# Nanobody variants against a MoaD/ThiS family protein

A lysine stands out among the mostly hydrophobic strand residues at this site on a MoaD/ThiS family protein from Chloroflexota. The binder is a nanobody, and numbering runs sequentially along each chain, not by an antibody scheme. All structures and binding effects are computed, not measured.

Target: MTEQTADNVLVTLRKQQWRVEPGKTARQIMEELDLNPENFLTMINGQLTDDSTRLKAGDHLKLIAVISGGEHAA

Starting nanobody: QVQLQESGGGLVQPGGSLRLSCAASGSISSFLIVGWYRQAPGKQRELVAAIVSNGSTYYADSVKGRFTISRDNAKNTVYLQMNSLKPEDTAVYYCTAIYDGEFGDYWGQGTQVTVSS

Structure prediction before any mutation:
């Protein structure tokens, strides 16, 4: 059976992968995965985008962790 | 191991411009993303701008239209052009880079930007 990757959104964070339904924004996807959107940049198909962009079937959403330094002020 | 060195900070009046430079001791072409963070006293670090190896860019909403990030692989340097500076841009600006995975693998020492009359 051929994989139906064109029907879903592939989400990656480092070596982790998820497949999610299309039509949601990157922010909504991160919230579903219990990830804090403020901790990530989003790349869709190799392009940095804001997290309000909706994912289409066959898209690849790559999440890139960013560092927030406010927790431990100097 | 790669070191990052920021420069170009200083004191400037509101409305002025500064250009920050981030020079690397190793090749920056091997980094997936290079970015600029800033931190004002008592505040959290904020990612201001980033540039991907393929040229794609990110800007925080607070700086869109005023700041421009660019990279020059031949000079091993990433630049942050800051125009129309405001007092709220006052902060220490840090260059940081990532090979693959997460920001913060490599940090510079920071350069102070002060916007004040």
């Amino acid at each position: 059976m051929t994989e139906q990757t064109a029907d879903n959104v592939l989400v990656t964070l480092r070596k982790q992968q998820w497949r999610v339904e299309p039509g949601k924004t990157a922010r909504q996807i991160m919230e579903e995965l219990d990830l804090n959107p403020e901790n990530f940049l989003t790349m869709i198909n190799g392009q940095l985008t804001d997290d309000s962009t909706r994912l289409k079937a066959g898209d690849h959403l790559k999440l890139i962790a960013v560092i927030s330094g406010g927790e431990h002020a100097a | 191991q790669v070191q990052l060195q920021e420069s170009g900070g200083g004191l400037v009046q509101p409305g002025g411009s500064l250009r920050l430079s981030c020079a690397a001791s190793g090749s920056i072409s091997s980094f997936l993303i290079v970015g600029w963070y800033r931190q004002a006293p008592g505040k959290q670090r904020e990612l201001v701008a980033a540039i991907v190896s393929n040229g794609s860019t990110y800007y925080a909403d607070s700086v869109k239209g005023r700041f421009t990030i660019s990279r020059d692989n031949a000079k091993n340097t990433v630049y942050l052009q800051m125009n129309s500076l405001k007092p709220e841009d006052t902060a220490v600006y840090y260059c940081t880079a990532i090979y693959d995975g997460e920001f913060g693998d490599y940090w510079g020492q920071g350069t102070q930007v002060t916007v004040s009359s």

That lysine, target K62, initially forms a salt bridge with binder D100. Binder I33 and I98 rest on target I64, while framework residues cover target L41, V66 and I67. Mutations always refer to the binder, and each variant is built on the current lead, the best design so far.

## 1. S56R

S56 in CDR2 lies against target Q47 and L48 and hydrogen-bonds to the L48 backbone. The predicted change in binding is a decrease. The variant cannot be placed with confidence; arginine may be too long for this close approach.

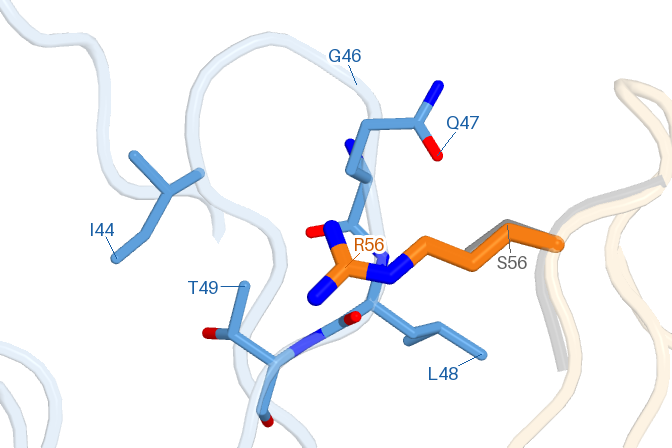
S56R overlaid on the earlier pose near target Q47 and L48, with the old side chain gray, the new one orange and target residues blue. Throughout, dashed lines are the polar contacts of just the one model drawn; the text goes by what most predictions agree on, which may be fewer bonds.

## 2. N54D

N54 in CDR2 hydrogen-bonds to the backbone of target G46. Relative to the starting design, predicted binding is about unchanged. Aspartate only grazes target G46 and Q47, suggesting that the bond contributes little.

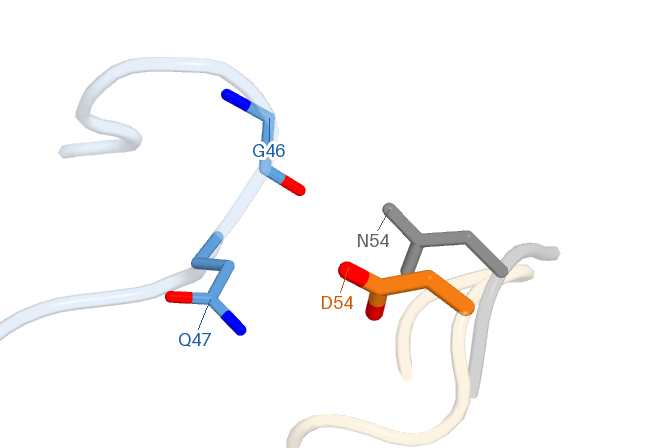
N54D beside target G46 and Q47.

## 3. E102I

E102 in CDR3 has no steady target contact. With isoleucine here, affinity is expected to stay put. The new side chain merely brushes target R14, probably burying too little surface to matter.

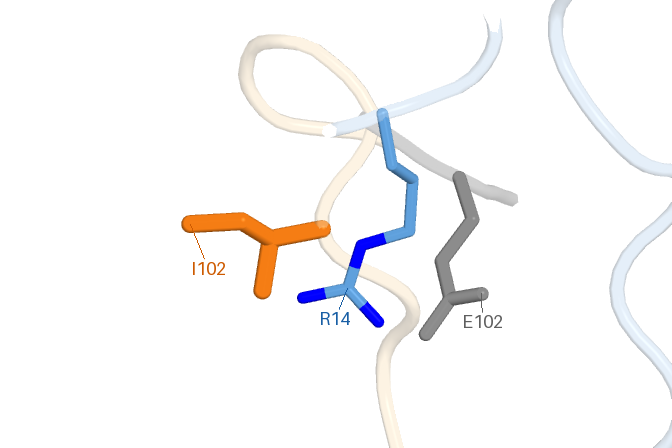
E102I near target R14.

## 4. E102V

The same uncommitted glutamate becomes valine. This keeps predicted affinity near baseline. Valine finds no lasting contact either, so the position appears tolerant.

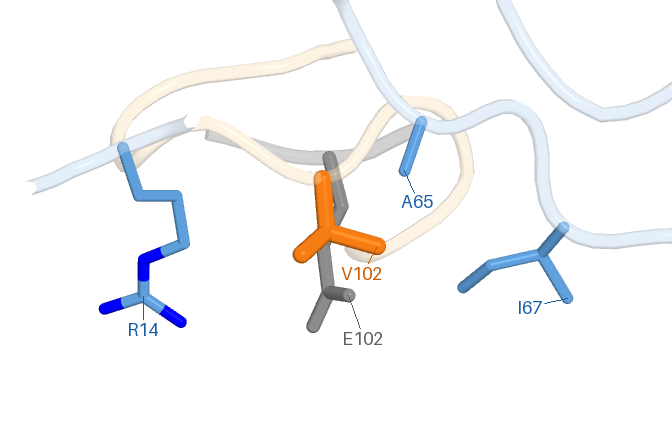
E102V with target R14, A65 and I67.

## 5. V52L/F103L/G104S

V52 in CDR2 rests on target L48. In CDR3, F103 skims target A65, V66 and I67, and G104 skims I67. No appreciable change in binding is predicted.

In a shifted pose, L52 adds target M43 and S104 grazes K15. L103 meets target R14 and Q17 and forms a backbone hydrogen bond with K15. These contacts bring no net gain, and the starting design remains the lead.

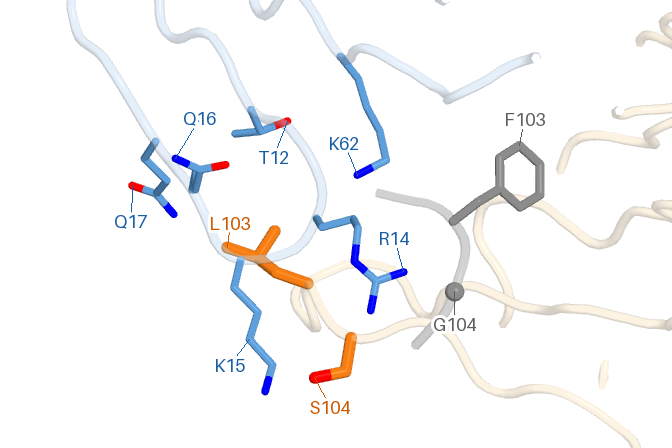
F103L/G104S near target R14, K15 and Q17.

## 6. Y58W/F103Y/D105I

Y58 in CDR2 contacts target L41, F103 lightly touches A65 to I67, and D105 in CDR3 has no steady partner. Predicted binding improves, and this variant becomes the current lead.

The binder repositions, with W58 against target L48 and T49, I105 on V66 and Y103 just reaching R14. The backbone of binder G101 also bonds to R14. Added hydrophobic surface plausibly helps, although the three effects are not separated.

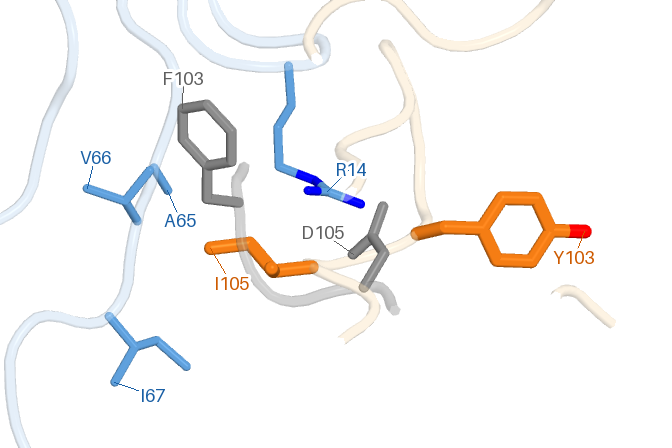
F103Y/D105I with target R14, A65, V66 and I67.

## 7. W58Y/I98G/Y103F

Two reversions accompany removal of the I98 side chain, which sits in CDR3 against target I64. W58 covers target L48 and T49, and Y103 grazes R14. Affinity is expected to stay about level, so the lead stands.

The pose moves, leaving G98 without a partner, Y58 on target L48 and F103 brushing I67. A new salt bridge from binder E102 to target R14 may offset the losses.

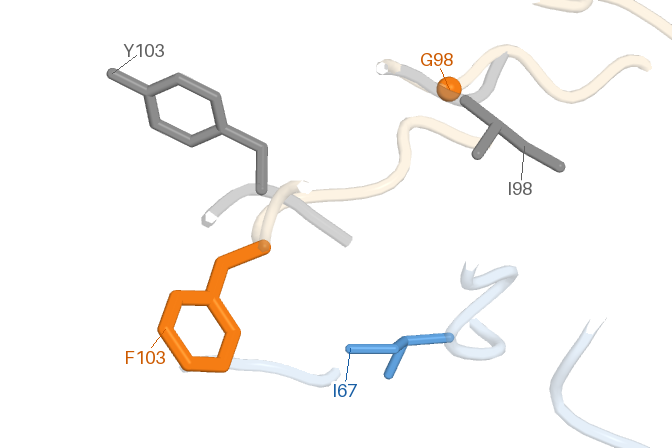
Y103F/I98G near target I67.

## 8. I98E

I98 alone changes, replacing the hydrophobic partner of target I64 with an acid. Against the current lead, this raises predicted affinity greatly and is carried forward.

E98 itself only skims target I64 and A65. As the pose shifts, binder L32 meets target K62, W58 meets L41, and Y37 hydrogen-bonds to the I67 backbone. Negative charge may suit the neighborhood of target K62 and R14, but E98's direct contacts do not explain the gain.

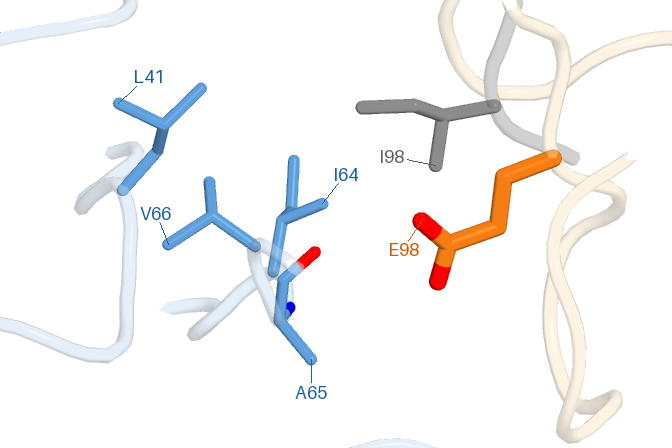
I98E with target L41, I64, A65 and V66.

## 9. L32I/T57S

L32 in CDR1 lies against target K62 and I64, while T57 in CDR2 grazes L48. The computed effect on binding is a decrease.

I32 moves to target M43, and S57 still grazes L48. The altered pose costs binder N54 and S56 their hydrogen bonds to the target backbone, which may contribute; neither mutation can be singled out.

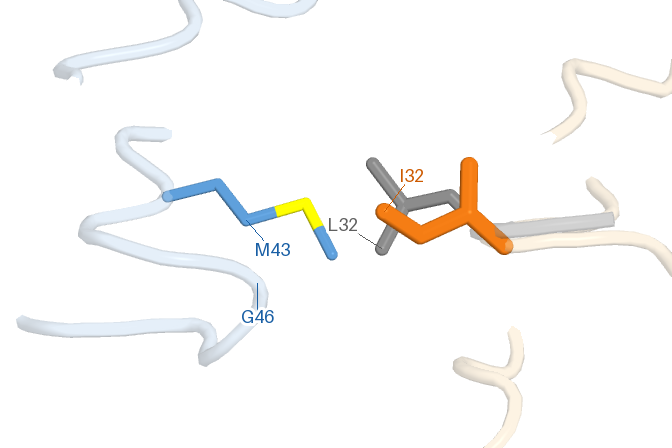
L32I near target M43 and G46.

## 10. Y103F

Y103 rests against target R14 in the current lead. Without its hydroxyl, predicted binding deteriorates.

F103 turns to target V66. Binder E102 pairs with target R14, but the D100 salt bridge to K62 and the Y37 and W107 contacts with I67 described by a hydrogen bond and packing, respectively, are lost. Tyrosine's polar tip may favor the R14 side in this background.

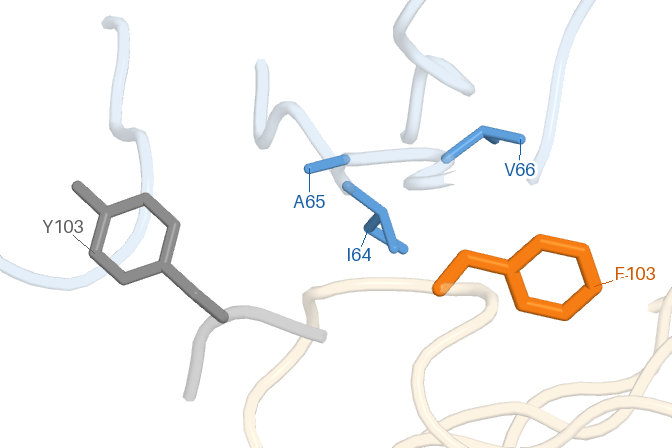
Y103F with target I64, A65 and V66.

## 11. S53R

S53 in CDR2 makes no sustained target contact. With arginine here, affinity is expected to increase, and the variant becomes the current lead.

R53 has no steady partner either, so any benefit seems indirect. In the new pose, binder L32 leaves target I64 and gains M43 and G46, and Y37 switches its hydrogen bond from the I67 backbone to that of A65.

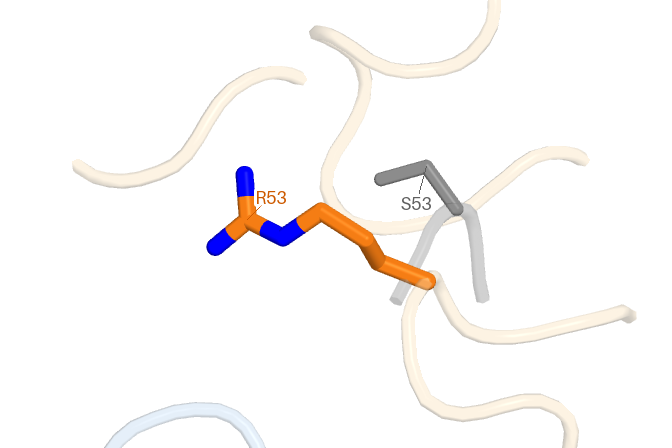
S53R, with no target residue close enough to draw.

## 12. D100N

D100 in CDR3 now hydrogen-bonds to target H60. Its neutral counterpart lowers predicted affinity sharply. N100 holds no steady contact, and binder L32 loses target G46. Because the side chains are similar in size, the missing charge is the likely cause.

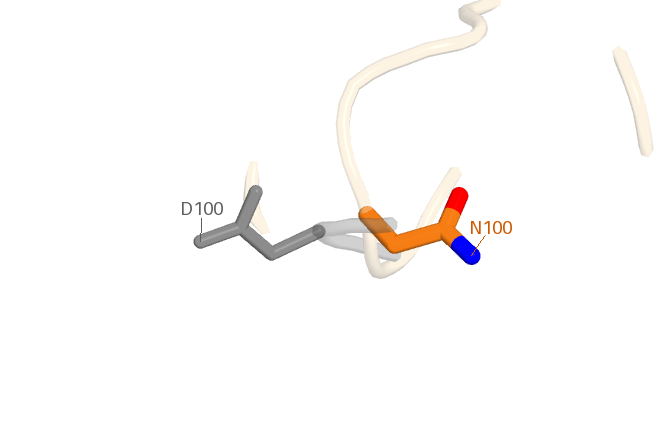
D100N, with no target residue within drawing range.

## 13. L32H/E98F/G101W

L32 contacts target M43, G46 and K62, and E98 now forms a salt bridge with K62. G101 in CDR3 lightly touches target T12, R14, H60 and K62. The predicted change in binding is a large decrease.

No reliable pose emerges. Removing the salt bridge while adding bulk around K62 could be responsible, but the individual effects are unresolved.

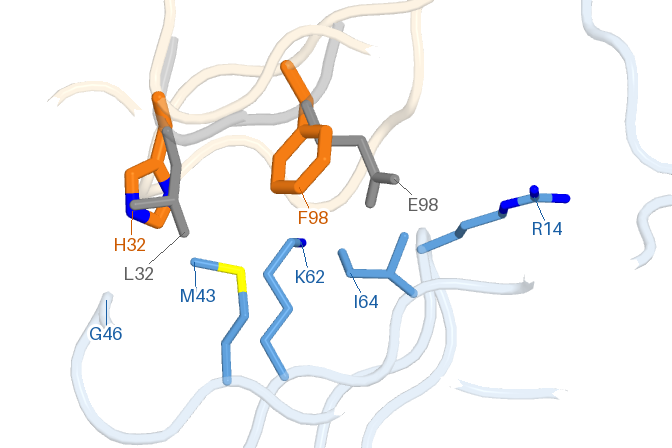
E98F/L32H overlaid on the earlier pose with target R14, M43, G46, K62 and I64.

## 14. V52I/I105T

V52 sits on target M43 and L48, and I105 now lies against R14. Relative to the current lead, predicted binding deteriorates severely.

I52 keeps both partners, whereas T105 only brushes R14. Weaker packing along the arginine is a candidate cause, though an effect of I52 cannot be excluded.

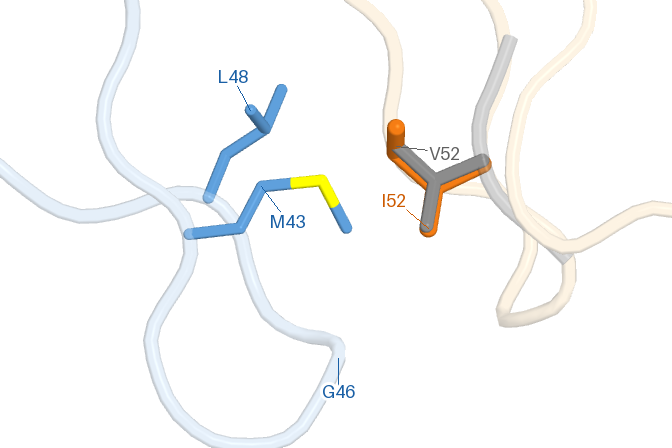
V52I with target M43, G46 and L48.

## 15. G104Y

G104 grazes target R14 and K15. With tyrosine here, affinity is expected to fall. Y104 finds no steady partner, and binder E98 loses its packing against target K62, suggesting that the ring disturbs CDR3.

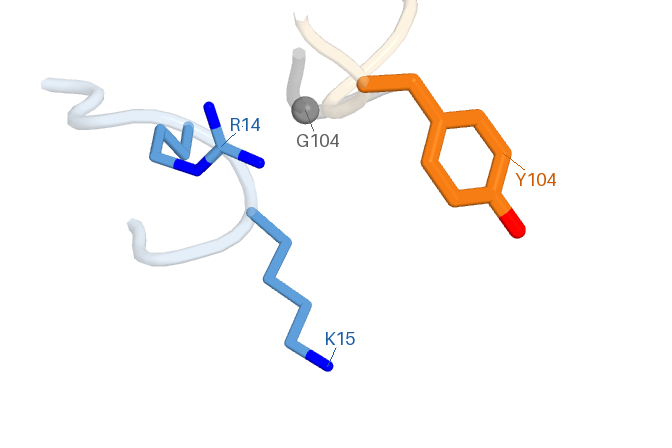
G104Y near target R14 and K15.

## 16. G104K

The same glycine, beside target R14 and K15, becomes lysine. This lowers predicted affinity. K104 makes no lasting contact, and binder L32 and Y37 lose target G46 and S68, respectively. Charge repulsion is possible, but the tyrosine result points to bulk or loop shape.

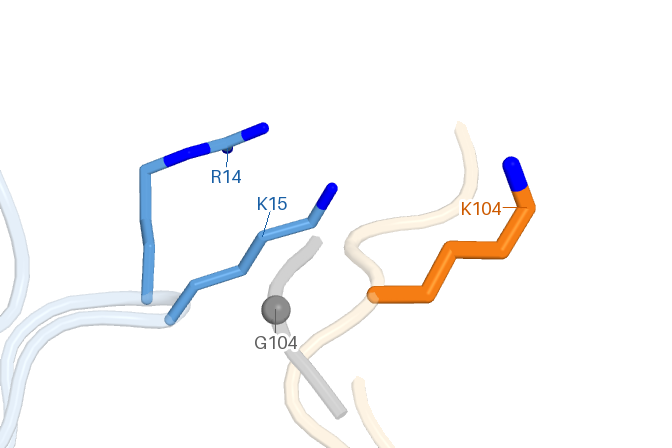
G104K near target R14 and K15.

## 17. G101F/E102R

G101 skims target T12, R14, H60 and K62, and E102 skims Q17. The computed change in binding is an increase, and both mutations are carried forward.

F101 settles against target L10 and H60, while R102 only brushes R14, K15 and Q17. The ring's new packing is the more evident explanation, but neither mutation is tested alone.

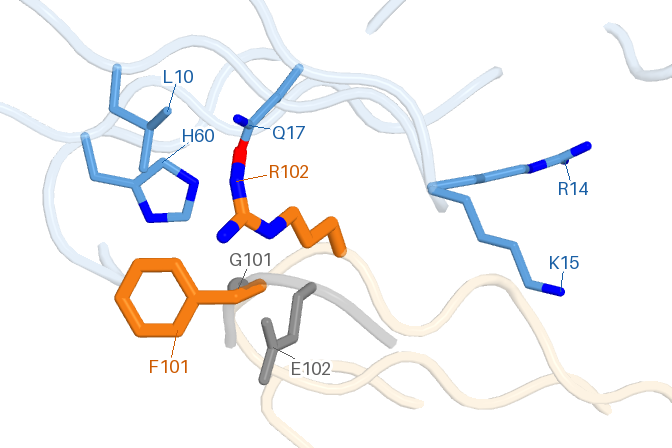
G101F/E102R with target L10, R14, K15, Q17 and H60.

## 18. G104I

G104 still lightly touches target R14 and K15. Relative to the current lead, predicted binding deteriorates.

I104 engages nothing steadily, and a backbone hydrogen bond to target K62 passes from binder Y99 to D100. Three dissimilar large residues now score as losses here, while serine is tolerated in combination, suggesting that this loop position needs to stay small.

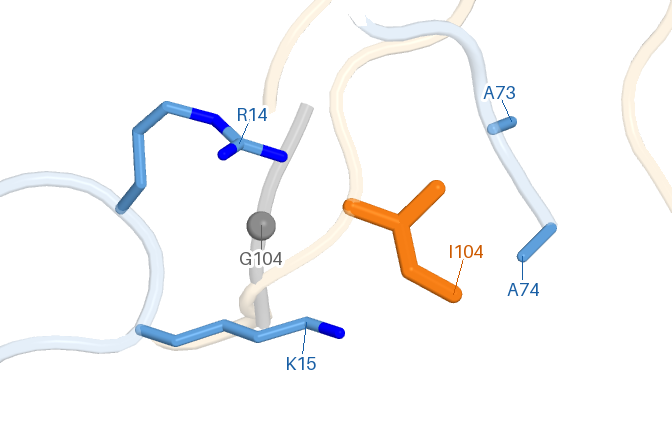
G104I with target R14, K15, A73 and A74.

## What the target favors

The best design overall is variant 17, which carries S53R/Y58W/I98E/G101F/E102R/F103Y/D105I. It has a confidently modelled interface and is predicted to bind far better than the starting nanobody.

Final nanobody: QVQLQESGGGLVQPGGSLRLSCAASGSISSFLIVGWYRQAPGKQRELVAAIVRNGSTWYADSVKGRFTISRDNAKNTVYLQMNSLKPEDTAVYYCTAEYDFRYGIYWGQGTQVTVSS

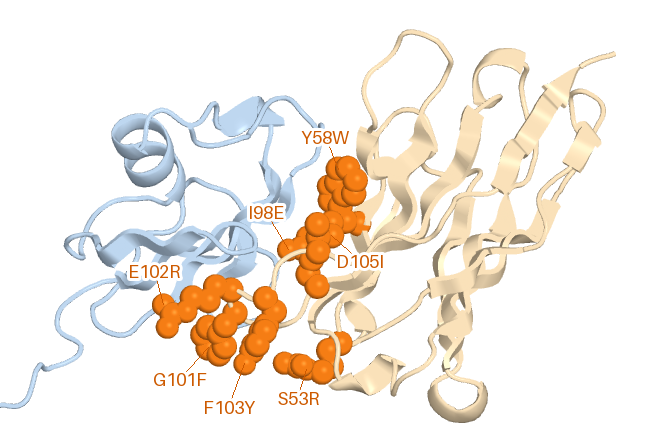
The final complex, with the target pale blue, the binder pale orange and side chains that differ from the start as orange spheres.

The predictions favor acids at binder positions 98 and 100. E98 pairs with target K62, and D100 appears important despite having no prominent contact in the final model. Nearby, they favor tyrosine at 103 and arginine at 53 and, on evidence from combined mutations, F101 against target L10 and H60 and I105 against R14.

Hydrophobic binder residues carry much of the remaining interface: L32 and V52 cover target M43, I33 covers I64, and L47 and W58 cover L41 and V66. Binder Y37, R45 and L47 hydrogen-bond to the target backbone at A65, S68 and V66, respectively.

Position 102 appears permissive. The predictions argue against arginine at 56, neutralizing D100, removing the Y103 hydroxyl and placing a large side chain at 104.